The target is a DUF4280 domain-containing protein from Flavobacteriaceae: MEDYIVVESATMQCKYGSVESSFLNSEDHGFKIEDKNPILDSNVNICDFIFCCLHKKACEFETLEKKWLNTANSGTAEGKYITTKSVLLCKQGGVISIVNSGQDCIIEKAGTLKIVGLK

The starting binder is an antibody Fv: VH: QVQLVQSGAEVKKPGASVKVSCKASGYTFTDYDLNWMRQAPGQGLEWMGWIDIEFNIIKYADKFQGRVTFTLDTSISTAYMELSRLRSDDTAVYYCARPEERGTGFAYWGQGTLVTVSS VL: DVVMTQSPLSLPVTLGQPASISCRSSQSLDSSDVPSYLHWYLQKPGQSPQLLIYKISNRASGVPDRFSGSGSGTDFTLKISRVEAEDVGVYYCMQEQPTTATFGQGTKLEIK

This is the structural model for those sequences.
Amino acid sequence: MEDYIVVESATMQCKYGSVESSFLNSEDHGFKIEDKNPILDSNVNICDFIFCCLHKKACEFETLEKKWLNTANSGTAEGKYITTKSVLLCKQGGVISIVNSGQDCIIEKAGTLKIVGLK
Amino acid sequence: QVQLVQSGAEVKKPGASVKVSCKASGYTFTDYDLNWMRQAPGQGLEWMGWIDIEFNIIKYADKFQGRVTFTLDTSISTAYMELSRLRSDDTAVYYCARPEERGTGFAYWGQGTLVTVSS
Amino acid sequence: DVVMTQSPLSLPVTLGQPASISCRSSQSLDSSDVPSYLHWYLQKPGQSPQLLIYKISNRASGVPDRFSGSGSGTDFTLKISRVEAEDVGVYYCMQEQPTTATFGQGTKLEIK
């Protein structure tokens, strides 16, 4: 799988969750990709996953650590960007992974140009 | 039939390093966690750390942080534990083990690898 | 870190009699902000450890029903209703959380 920087419109899944989720917020750090904010490793504010198949009950997502793991090497003074390889650990034993980076690159002009998302 | 087969016994001098292998068979290697333990002669079991193989997430017990390194070769379904700057009190049998499922204890154990550190 | 303390450390038992092993945690497993699980292992002489009981009271596959586990909070017990010769070995409790684990120091069960 190609390694893309994750932006605010990304979706994610939990290994044991019943639905995909998304980020609750994002912050402008002065750099945008496709007019969207990249996500820093410190942004752990995500929607829950409704049902937990591991514990057979409603999702009680809460981060085990306060940051994403497997980040990009680049970032800001406030943290590193996360990528499609980044993961977030759940206190309940789940692993949250990125489903899509949120980067969509179809540019229409007098000829059609397709662009793979920025890594 | 799940099997974990470890490398053979080793004799090392203080200050050297040792690398113990754990080869998995009978299951999909990347679907299950792996844990490393050790047991000094006549002593109890001691947990050394954990690895989520699917996402390559590693946690070391505090006692071993800075001296132990877990690595993987998923192409041959093999995990490695390397312990550096060996001391005589590192003489032990080293085990790898995996659970049936996360949170259910360690159902499958390797046969153990005796590492002897003698001055 | 959670510290697991077993008692007794040595347990001589007469064949056919019951045996009981205690395990205490330094922190309540019920009040932890992460899931905390208690498991029991047997290490027979010259063998690798084998899982006996997981999540306090569930017997692992192939474990005889003479083995049972109970407890909550900080206090946990493994019971053997009738000790057999094959039960000789060292018994360990283990606390497990999502990325960590801690063993007790072990209880050596011997036949008198």
């Amino acid at each position: 799988m190609e390694d893309y920087i994750v932006v605010e419109s990304a979706t994610m899944q939990c290994k044991y969750g019943s639905v995909e989720s998304s980020f609750l917020n994002s912050e402008d750090h002065g750099f945008k990709i496709e007019d969207k904010n990249p996500i820093l490793d410190s942004n752990v504010n995500i929607c829950d996953f409704i049902f937990c198949c591991l514990h057979k009950k409603a999702c009680e997502f809460e981060t085990l650590e306060k940051k994403w793991l497997n980040t990009a090497n680049s970032g800001t003074a406030e943290g590193k960007y996360i990528t499609t390889k980044s993961v977030l650990l759940c206190k309940q034993g789940g692993v949250i992974s990125i489903v899509n980076s949120g980067q969509d690159c179809i540019i229409e002009k007098a000829g059609t140009l397709k662009i793979v998302g920025l890594k | 039939q799940v099997q974990l087969v470890q490398s053979g016994a080793e004799v090392k001098k203080p200050g050297a390093s040792v690398k113990v292998s754990c080869k998995a068979s009978g299951y999909t290697f990347t679907d299950y966690d792996l844990n490393w333990m050790r047991q000094a002669p006549g002593q109890g079991l001691e947990w050394m750390g954990w690895i989520d193989i699917e996402f390559n997430i590693i946690k070391y017990a505090d006692k071993f942080q800075g001296r132990v390194t877990f690595t993987l070769d998923t192409s041959i379904s093999t995990a490695y534990m390397e312990l550096s700057r060996l001391r005589s009190d590192d003489t032990a049998v080293y085990y790898c083990a995996r659970p049936e499922e996360r949170g259910t204890g360690f159902a499958y154990w390797g046969q153990g690898t005796l590492v002897t550190v003698s001055s | 870190d959670v510290v697991m303390t077993q008692s007794p450390l040595s347990l001589p038992v007469t064949l056919g009699q019951p045996a009981s092993i205690s395990c205490r945690s330094s922190q309540s497993l019920d009040s932890s902000d992460v899931p905390s699980y208690l498991h029991w292992y047997l290490q027979k002489p010259g063998q690798s450890p084998q899982l006996l009981i997981y999540k306090i009271s569930n017997r692992a596959s192939g474990v005889p029903d003479r083995f049972s586990g109970s407890g909550s909070g900080t206090d946990f017990t493994l019971k053997i209703s009738r000790v057999e010769a094959e039960d000789v070995g060292v018994y360990y409790c283990m606390q497990e959380q999502p990325t960590t684990a801690t063993f007790g120091q072990g209880t050596k069960l011997e036949i008198k």

The site combines strand residues, including Leu89, Gly93, Val95 and Ser97, with loops carrying hydrophobic side chains (Leu54, Leu64, Leu69, Val87) and charged ones (Lys15, Glu62, Glu65, Lys91). Binder residues are marked heavy or light, and all others belong to the target. Numbering is sequential along each chain and follows no antibody scheme. Every structure and binding outcome here is computed, not measured.

Q: Compared with the starting design, does heavy Ile53 to Pro improve predicted binding?

A: No, it is on a par. Neither residue at this CDR-H2 position keeps in contact with the target, which may explain the tolerance. Light Thr99 gains packing against Leu64, to no evident benefit. The starting design remains the current lead.

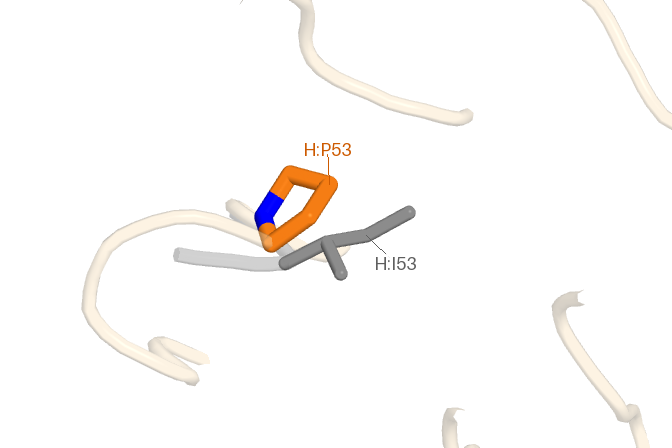
Heavy Ile53 to Pro, with the old side chain gray and the new one orange; target residues, blue in the close-ups, are too distant to appear here. These views use one predicted model apiece and draw its polar contacts as dashes; the text follows the consensus of the predictions, so the two can differ.

Q: Would a variant with heavy Phe55 to Tyr, heavy Ile57 to Val and light Tyr37 to Phe outcompete the current lead?

A: Plausibly not; they are predicted to be evenly matched. In CDR-H2, heavy Tyr55 still covers Val87, Val95 and Ser97, though a backbone hydrogen bond to Asn70 goes, and heavy Val57 keeps isoleucine's contacts with Val87 and Leu89. Light residue 37 only grazes His55 either way, while heavy Asp52 gains a salt bridge to Lys15. These conservative changes seem to preserve the packing, and none is kept.

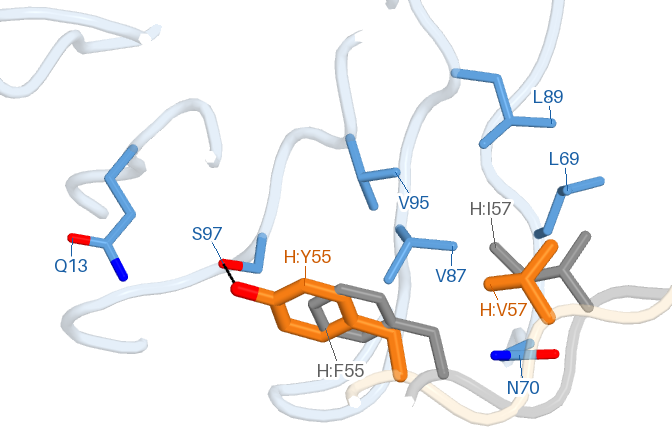
Heavy Phe55 to Tyr and heavy Ile57 to Val, beside Asn70, Val87, Leu89, Val95 and Ser97.

Q: Good or bad for binding: light Val34 to Gln?

A: Neither, by prediction. In CDR-L1, valine rests against Lys91, and the longer glutamine also reaches Leu64. Heavy Arg102 adds packing with Gly93, but the extra contacts bring no clear advantage, so valine stays.

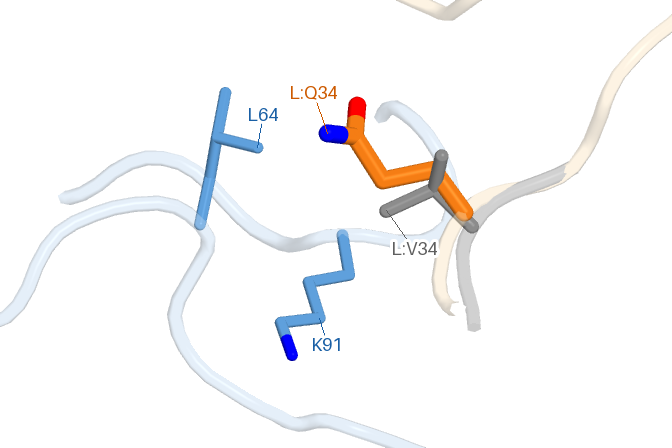
Light Val34 to Gln, with Leu64 and Lys91.

Q: Does light Asp33 to Glu make this a better binder?

A: No, it is modelled as much the same. Both acids form a salt bridge from CDR-L1 to Lys91, suggesting that the flexible lysine accommodates either length. Aspartate stays.

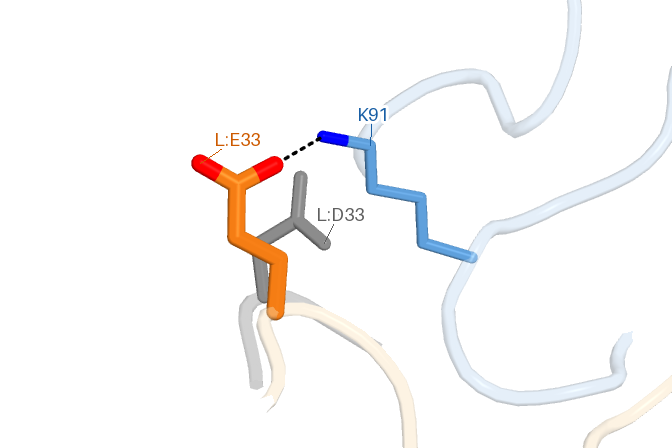
Light Asp33 to Glu, next to Lys91.

Q: Is light Pro98 to Asp positive, negative or null for predicted affinity?

A: Negative, most likely. This CDR-L3 proline lies against Gly93. The variant cannot be placed reliably, so its contacts are unknown, but aspartate may loosen the loop or bring a charge where it has no partner. The change is dropped.

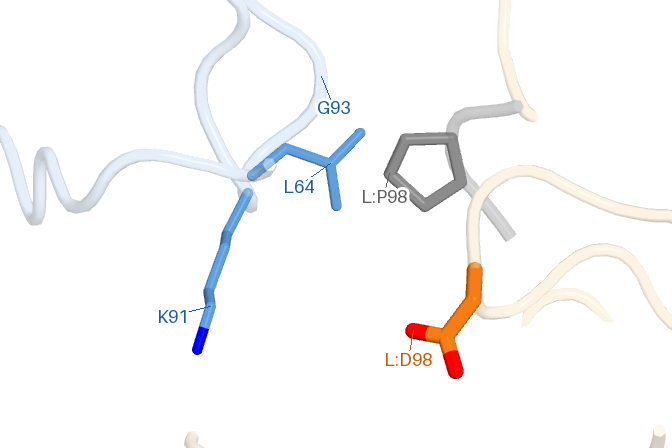
Light Pro98 to Asp, laid onto the earlier design's pose, with Leu64, Lys91 and Gly93.

Q: What do light Val34 to Ile, light Tyr37 to Arg and light Pro98 to Ala together do to affinity?

A: They leave predicted affinity about where it is. Light Ile34 adds Leu64 to its Lys91 contact, light Arg37 hydrogen-bonds to His55, and light Ala98 meets Leu64 instead of Gly93. Light Pro35 shifts from Gln92 to Lys91, and heavy Arg102 settles against Gly93. Light Pro98 thus looks replaceable, at least in this company, but the current lead stands.

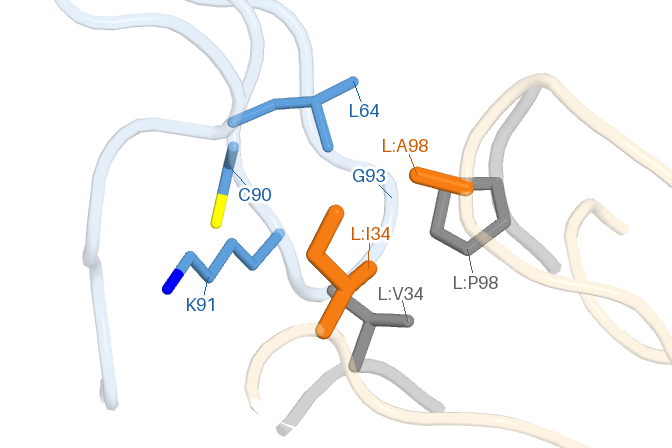
Light Pro98 to Ala and light Val34 to Ile, with Leu64, Cys90, Lys91 and Gly93.

Q: Against the current lead, does the version with heavy Asp52 to Asn and heavy Arg102 to Lys have improved binding?

A: Yes, predicted binding improves greatly. In CDR-H3, heavy Arg102 hydrogen-bonds to the Gly93 backbone but holds its positive charge near Lys15. Lysine instead lies against Tyr16, Leu54 and Gly93. Heavy residue 52 only brushes Val95 before and after. Elsewhere, heavy Ile57 reaches Leu69 and heavy Glu54 loses its salt bridge to Lys15.

Lysine is also positive, so any relief of repulsion probably comes from placement, with its slender chain finding a hydrophobic surface. This step cannot divide the credit between the changes, and both enter the current lead.

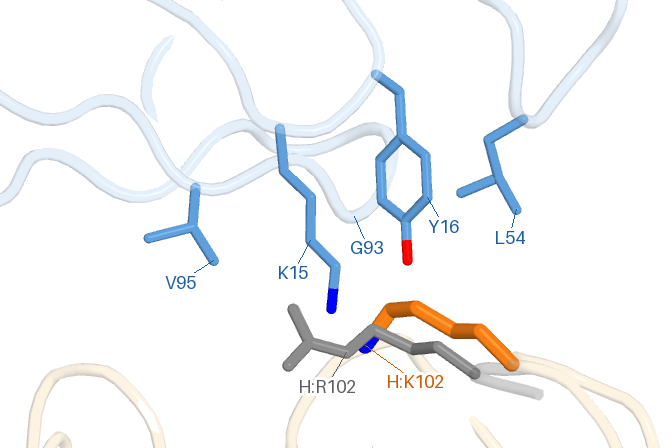
Heavy Arg102 to Lys, among Lys15, Tyr16, Leu54, Gly93 and Val95.

Q: Would the light Thr99 to Leu variant outcompete the current lead?

A: No, it is predicted to lose by a wide margin. The CDR-L3 threonine skims Leu64 and Leu89, whereas leucine presses against both and against Glu65, and heavy Ile57 loses Leu69. The added bulk may crowd the interface or shield Glu65 from water, so more contact need not help. Threonine stays.

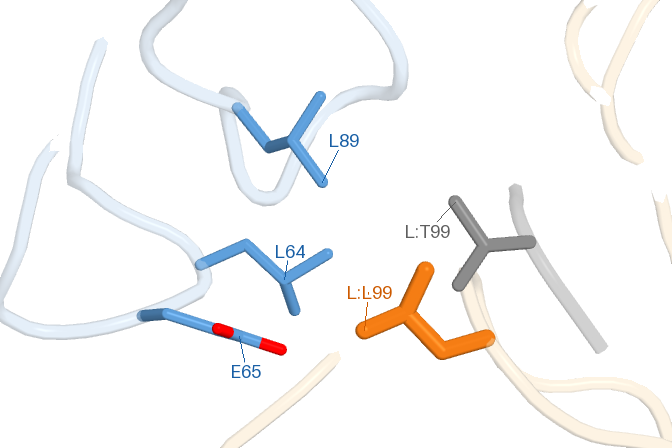
Light Thr99 to Leu, with Leu64, Glu65 and Leu89.

Q: Good or bad for binding: heavy Asn52 to Ile, heavy Lys59 to His and light Asp33 to Glu?

A: Bad, by prediction. Heavy Lys59 in CDR-H2 forms a salt bridge with Glu65, which histidine hardly reaches. Heavy Ile52 makes only glancing contact with Leu89 and Val95. Light Asp33 scarcely meets Lys91 in the current lead; glutamate makes a salt bridge there but approaches the like-charged Glu62. Light Pro98 also loses Gly93. The broken Glu65 bridge is a plausible cause, though not isolated here, and all three changes are dropped.

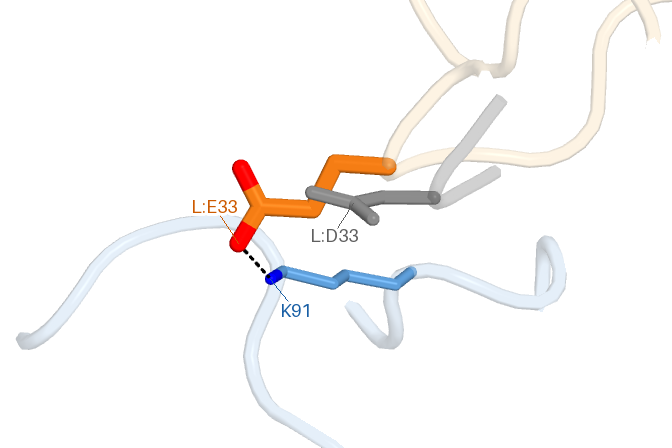
Light Asp33 to Glu, beside Lys91.

Q: Do light Val34 to Asp, light Pro35 to Leu and light Tyr37 to Val make this a better binder?

A: Yes, they are predicted to. Light Pro35 rests on His55 and Gln92; leucine keeps Gln92 and forms a backbone-to-backbone hydrogen bond with Lys91. Replacing proline frees the backbone and supplies an amide hydrogen, either of which could allow that bond. Light Asp34 still touches Lys91, and light Val37 gives up the faint His55 contact. Light Asp33 gains a backbone hydrogen bond to Gln92, while light Pro98 moves from Gly93 to Leu64 and Lys91. All three CDR-L1 changes are carried forward, their separate effects unresolved by this step.

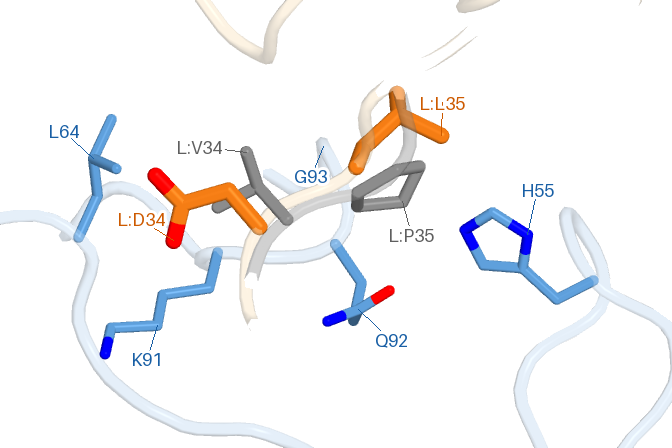
Light Pro35 to Leu and light Val34 to Asp, with His55, Leu64, Lys91, Gln92 and Gly93.

Q: Are heavy Lys102 to Pro, light Gln97 to Asp and light Thr99 to Leu together positive, negative or null for predicted affinity?

A: Strongly negative, most likely. No dependable bound arrangement emerges. Proline removes the lysine that lies along Leu54 and Gly93 and may reshape CDR-H3, while light Gln97 has no lasting contact to lose. Light Leu99 has already fared badly alone and might account for much of the fall. None is kept.

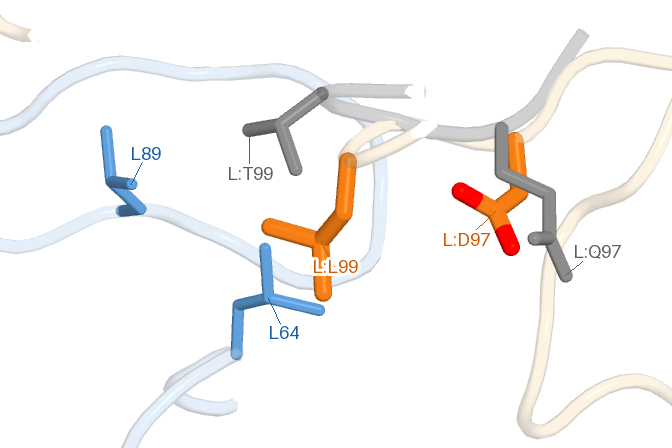
Light Thr99 to Leu and light Gln97 to Asp, laid onto the earlier design's pose, with Leu64 and Leu89.

Q: What does heavy Lys59 to Ile do to affinity for the target?

A: It sharply reduces predicted affinity, and the variant's position on the target becomes uncertain. Isoleucine cannot replace the salt bridge to Glu65. Since the histidine-containing variant also loses ground, a long, positive side chain seems to matter here. Lysine stays.

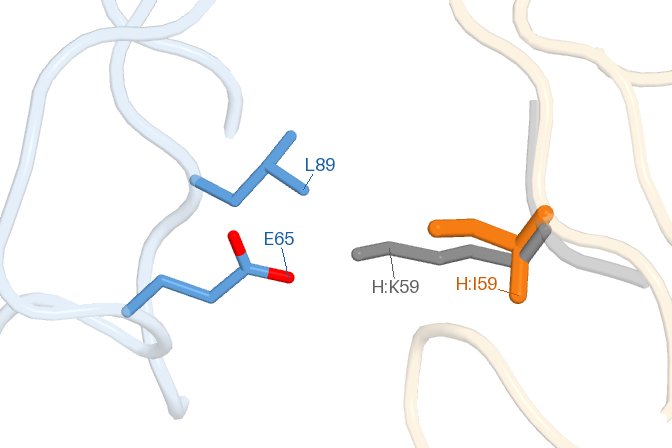
Heavy Lys59 to Ile, overlaid on the earlier design's pose, with Glu65 and Leu89.

Q: Compared with the current lead, does heavy Phe55 to Val improve binding?

A: No, predicted binding declines steeply. Phenylalanine spans Val87, Val95 and Ser97 and has a backbone hydrogen bond to Asn70; the valine variant yields no trustworthy complex. Tyrosine's acceptance in an earlier combination suggests that this patch needs a broad ring, whose coverage valine cannot match. The change is dropped.

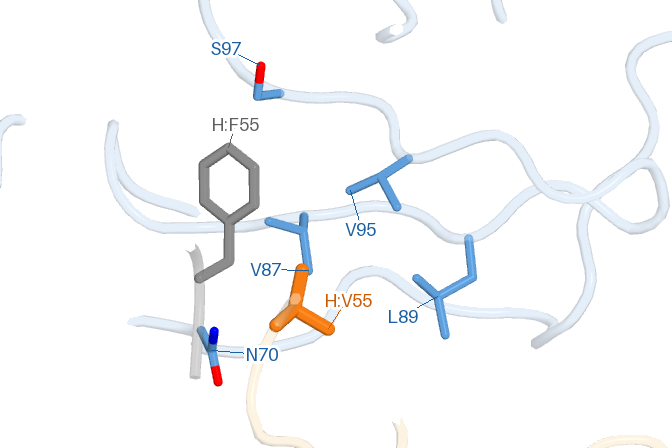
Heavy Phe55 to Val, with Asn70, Val87, Leu89, Val95 and Ser97.

Q: Would the light Asp34 to Val variant outcompete the current lead?

A: Yes, it is predicted to. Aspartate touches Lys91 without forming a salt bridge, whereas valine meets both Lys91 and Leu64. Light Leu35 gains His55, and light Asp33 leans on Lys91, though it nears Glu62. Light Pro98 releases Leu64 and Lys91.

Valine, glutamine and isoleucine variants perform alike in earlier steps, so this position seems to prefer an uncharged side chain. The earlier CDR-L1 gain therefore probably comes from light Leu35, light Val37 or both. The restored valine joins the current lead.

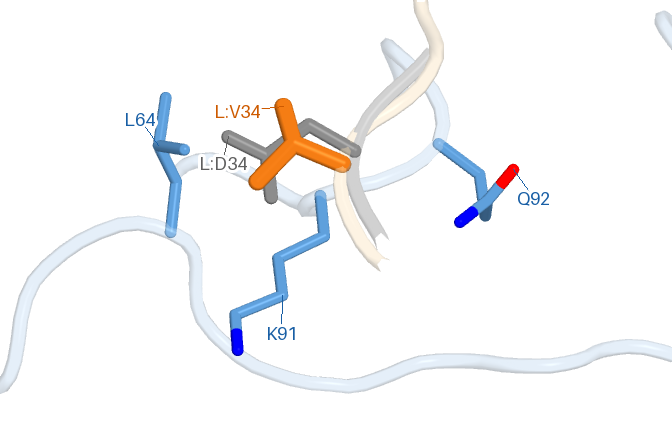
Light Asp34 to Val, with Leu64, Lys91 and Gln92.

Q: Good or bad for binding: heavy Ile57 to Gln?

A: Very bad, by prediction. Isoleucine nestles against Leu69 and Val87. The variant has no reliable placement, but burying a polar amide on this greasy patch is probably costly, which fits the earlier tolerance of valine. Isoleucine stays.

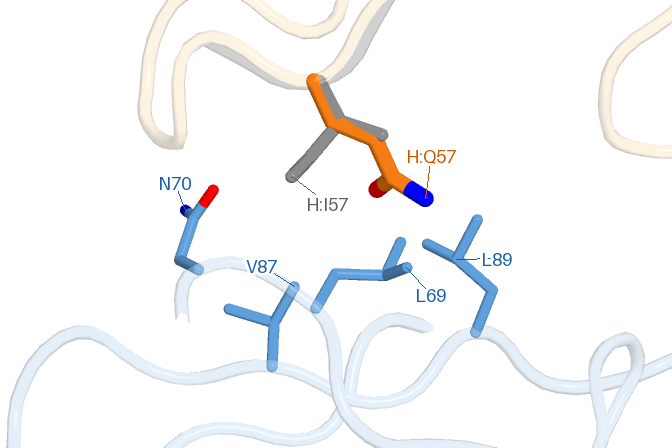
Heavy Ile57 to Gln, laid onto the earlier design's pose, with Leu69, Asn70, Val87 and Leu89.

The best design overall is: VH: QVQLVQSGAEVKKPGASVKVSCKASGYTFTDYDLNWMRQAPGQGLEWMGWINIEFNIIKYADKFQGRVTFTLDTSISTAYMELSRLRSDDTAVYYCARPEEKGTGFAYWGQGTLVTVSS VL: DVVMTQSPLSLPVTLGQPASISCRSSQSLDSSDVLSVLHWYLQKPGQSPQLLIYKISNRASGVPDRFSGSGSGTDFTLKISRVEAEDVGVYYCMQEQPTTATFGQGTKLEIK

It carries heavy Asp52 to Asn, heavy Arg102 to Lys, light Pro35 to Leu and light Tyr37 to Val. It is predicted to bind far better than the start, with moderate confidence in the modelled interface.

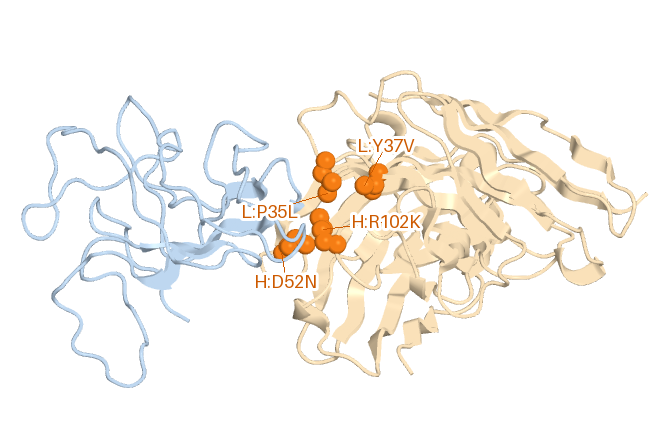
The whole final complex, with the target pale blue, the binder pale orange and side chains that differ from the start as orange spheres.

Against this target, the predictions favor three anchors in CDR-H2: an aromatic ring at heavy 55 over Val87, Val95 and Ser97, a branched hydrophobic residue at heavy 57 against Leu69 and Val87, and lysine at heavy 59 paired with Glu65. They also favor lysine at heavy 102 along Tyr16, Leu54 and Gly93, introduced together with asparagine at heavy 52.

In the light chain, they favor a CDR-L1 that holds Lys91 and Gln92, with an acid retained at light 33, an uncharged residue at light 34, and leucine at light 35 accompanied by valine at light 37. They argue against aspartate at light 34 or 98, bulky leucine at light 99, and any loss of the ring, hydrophobicity or charge of the CDR-H2 anchors.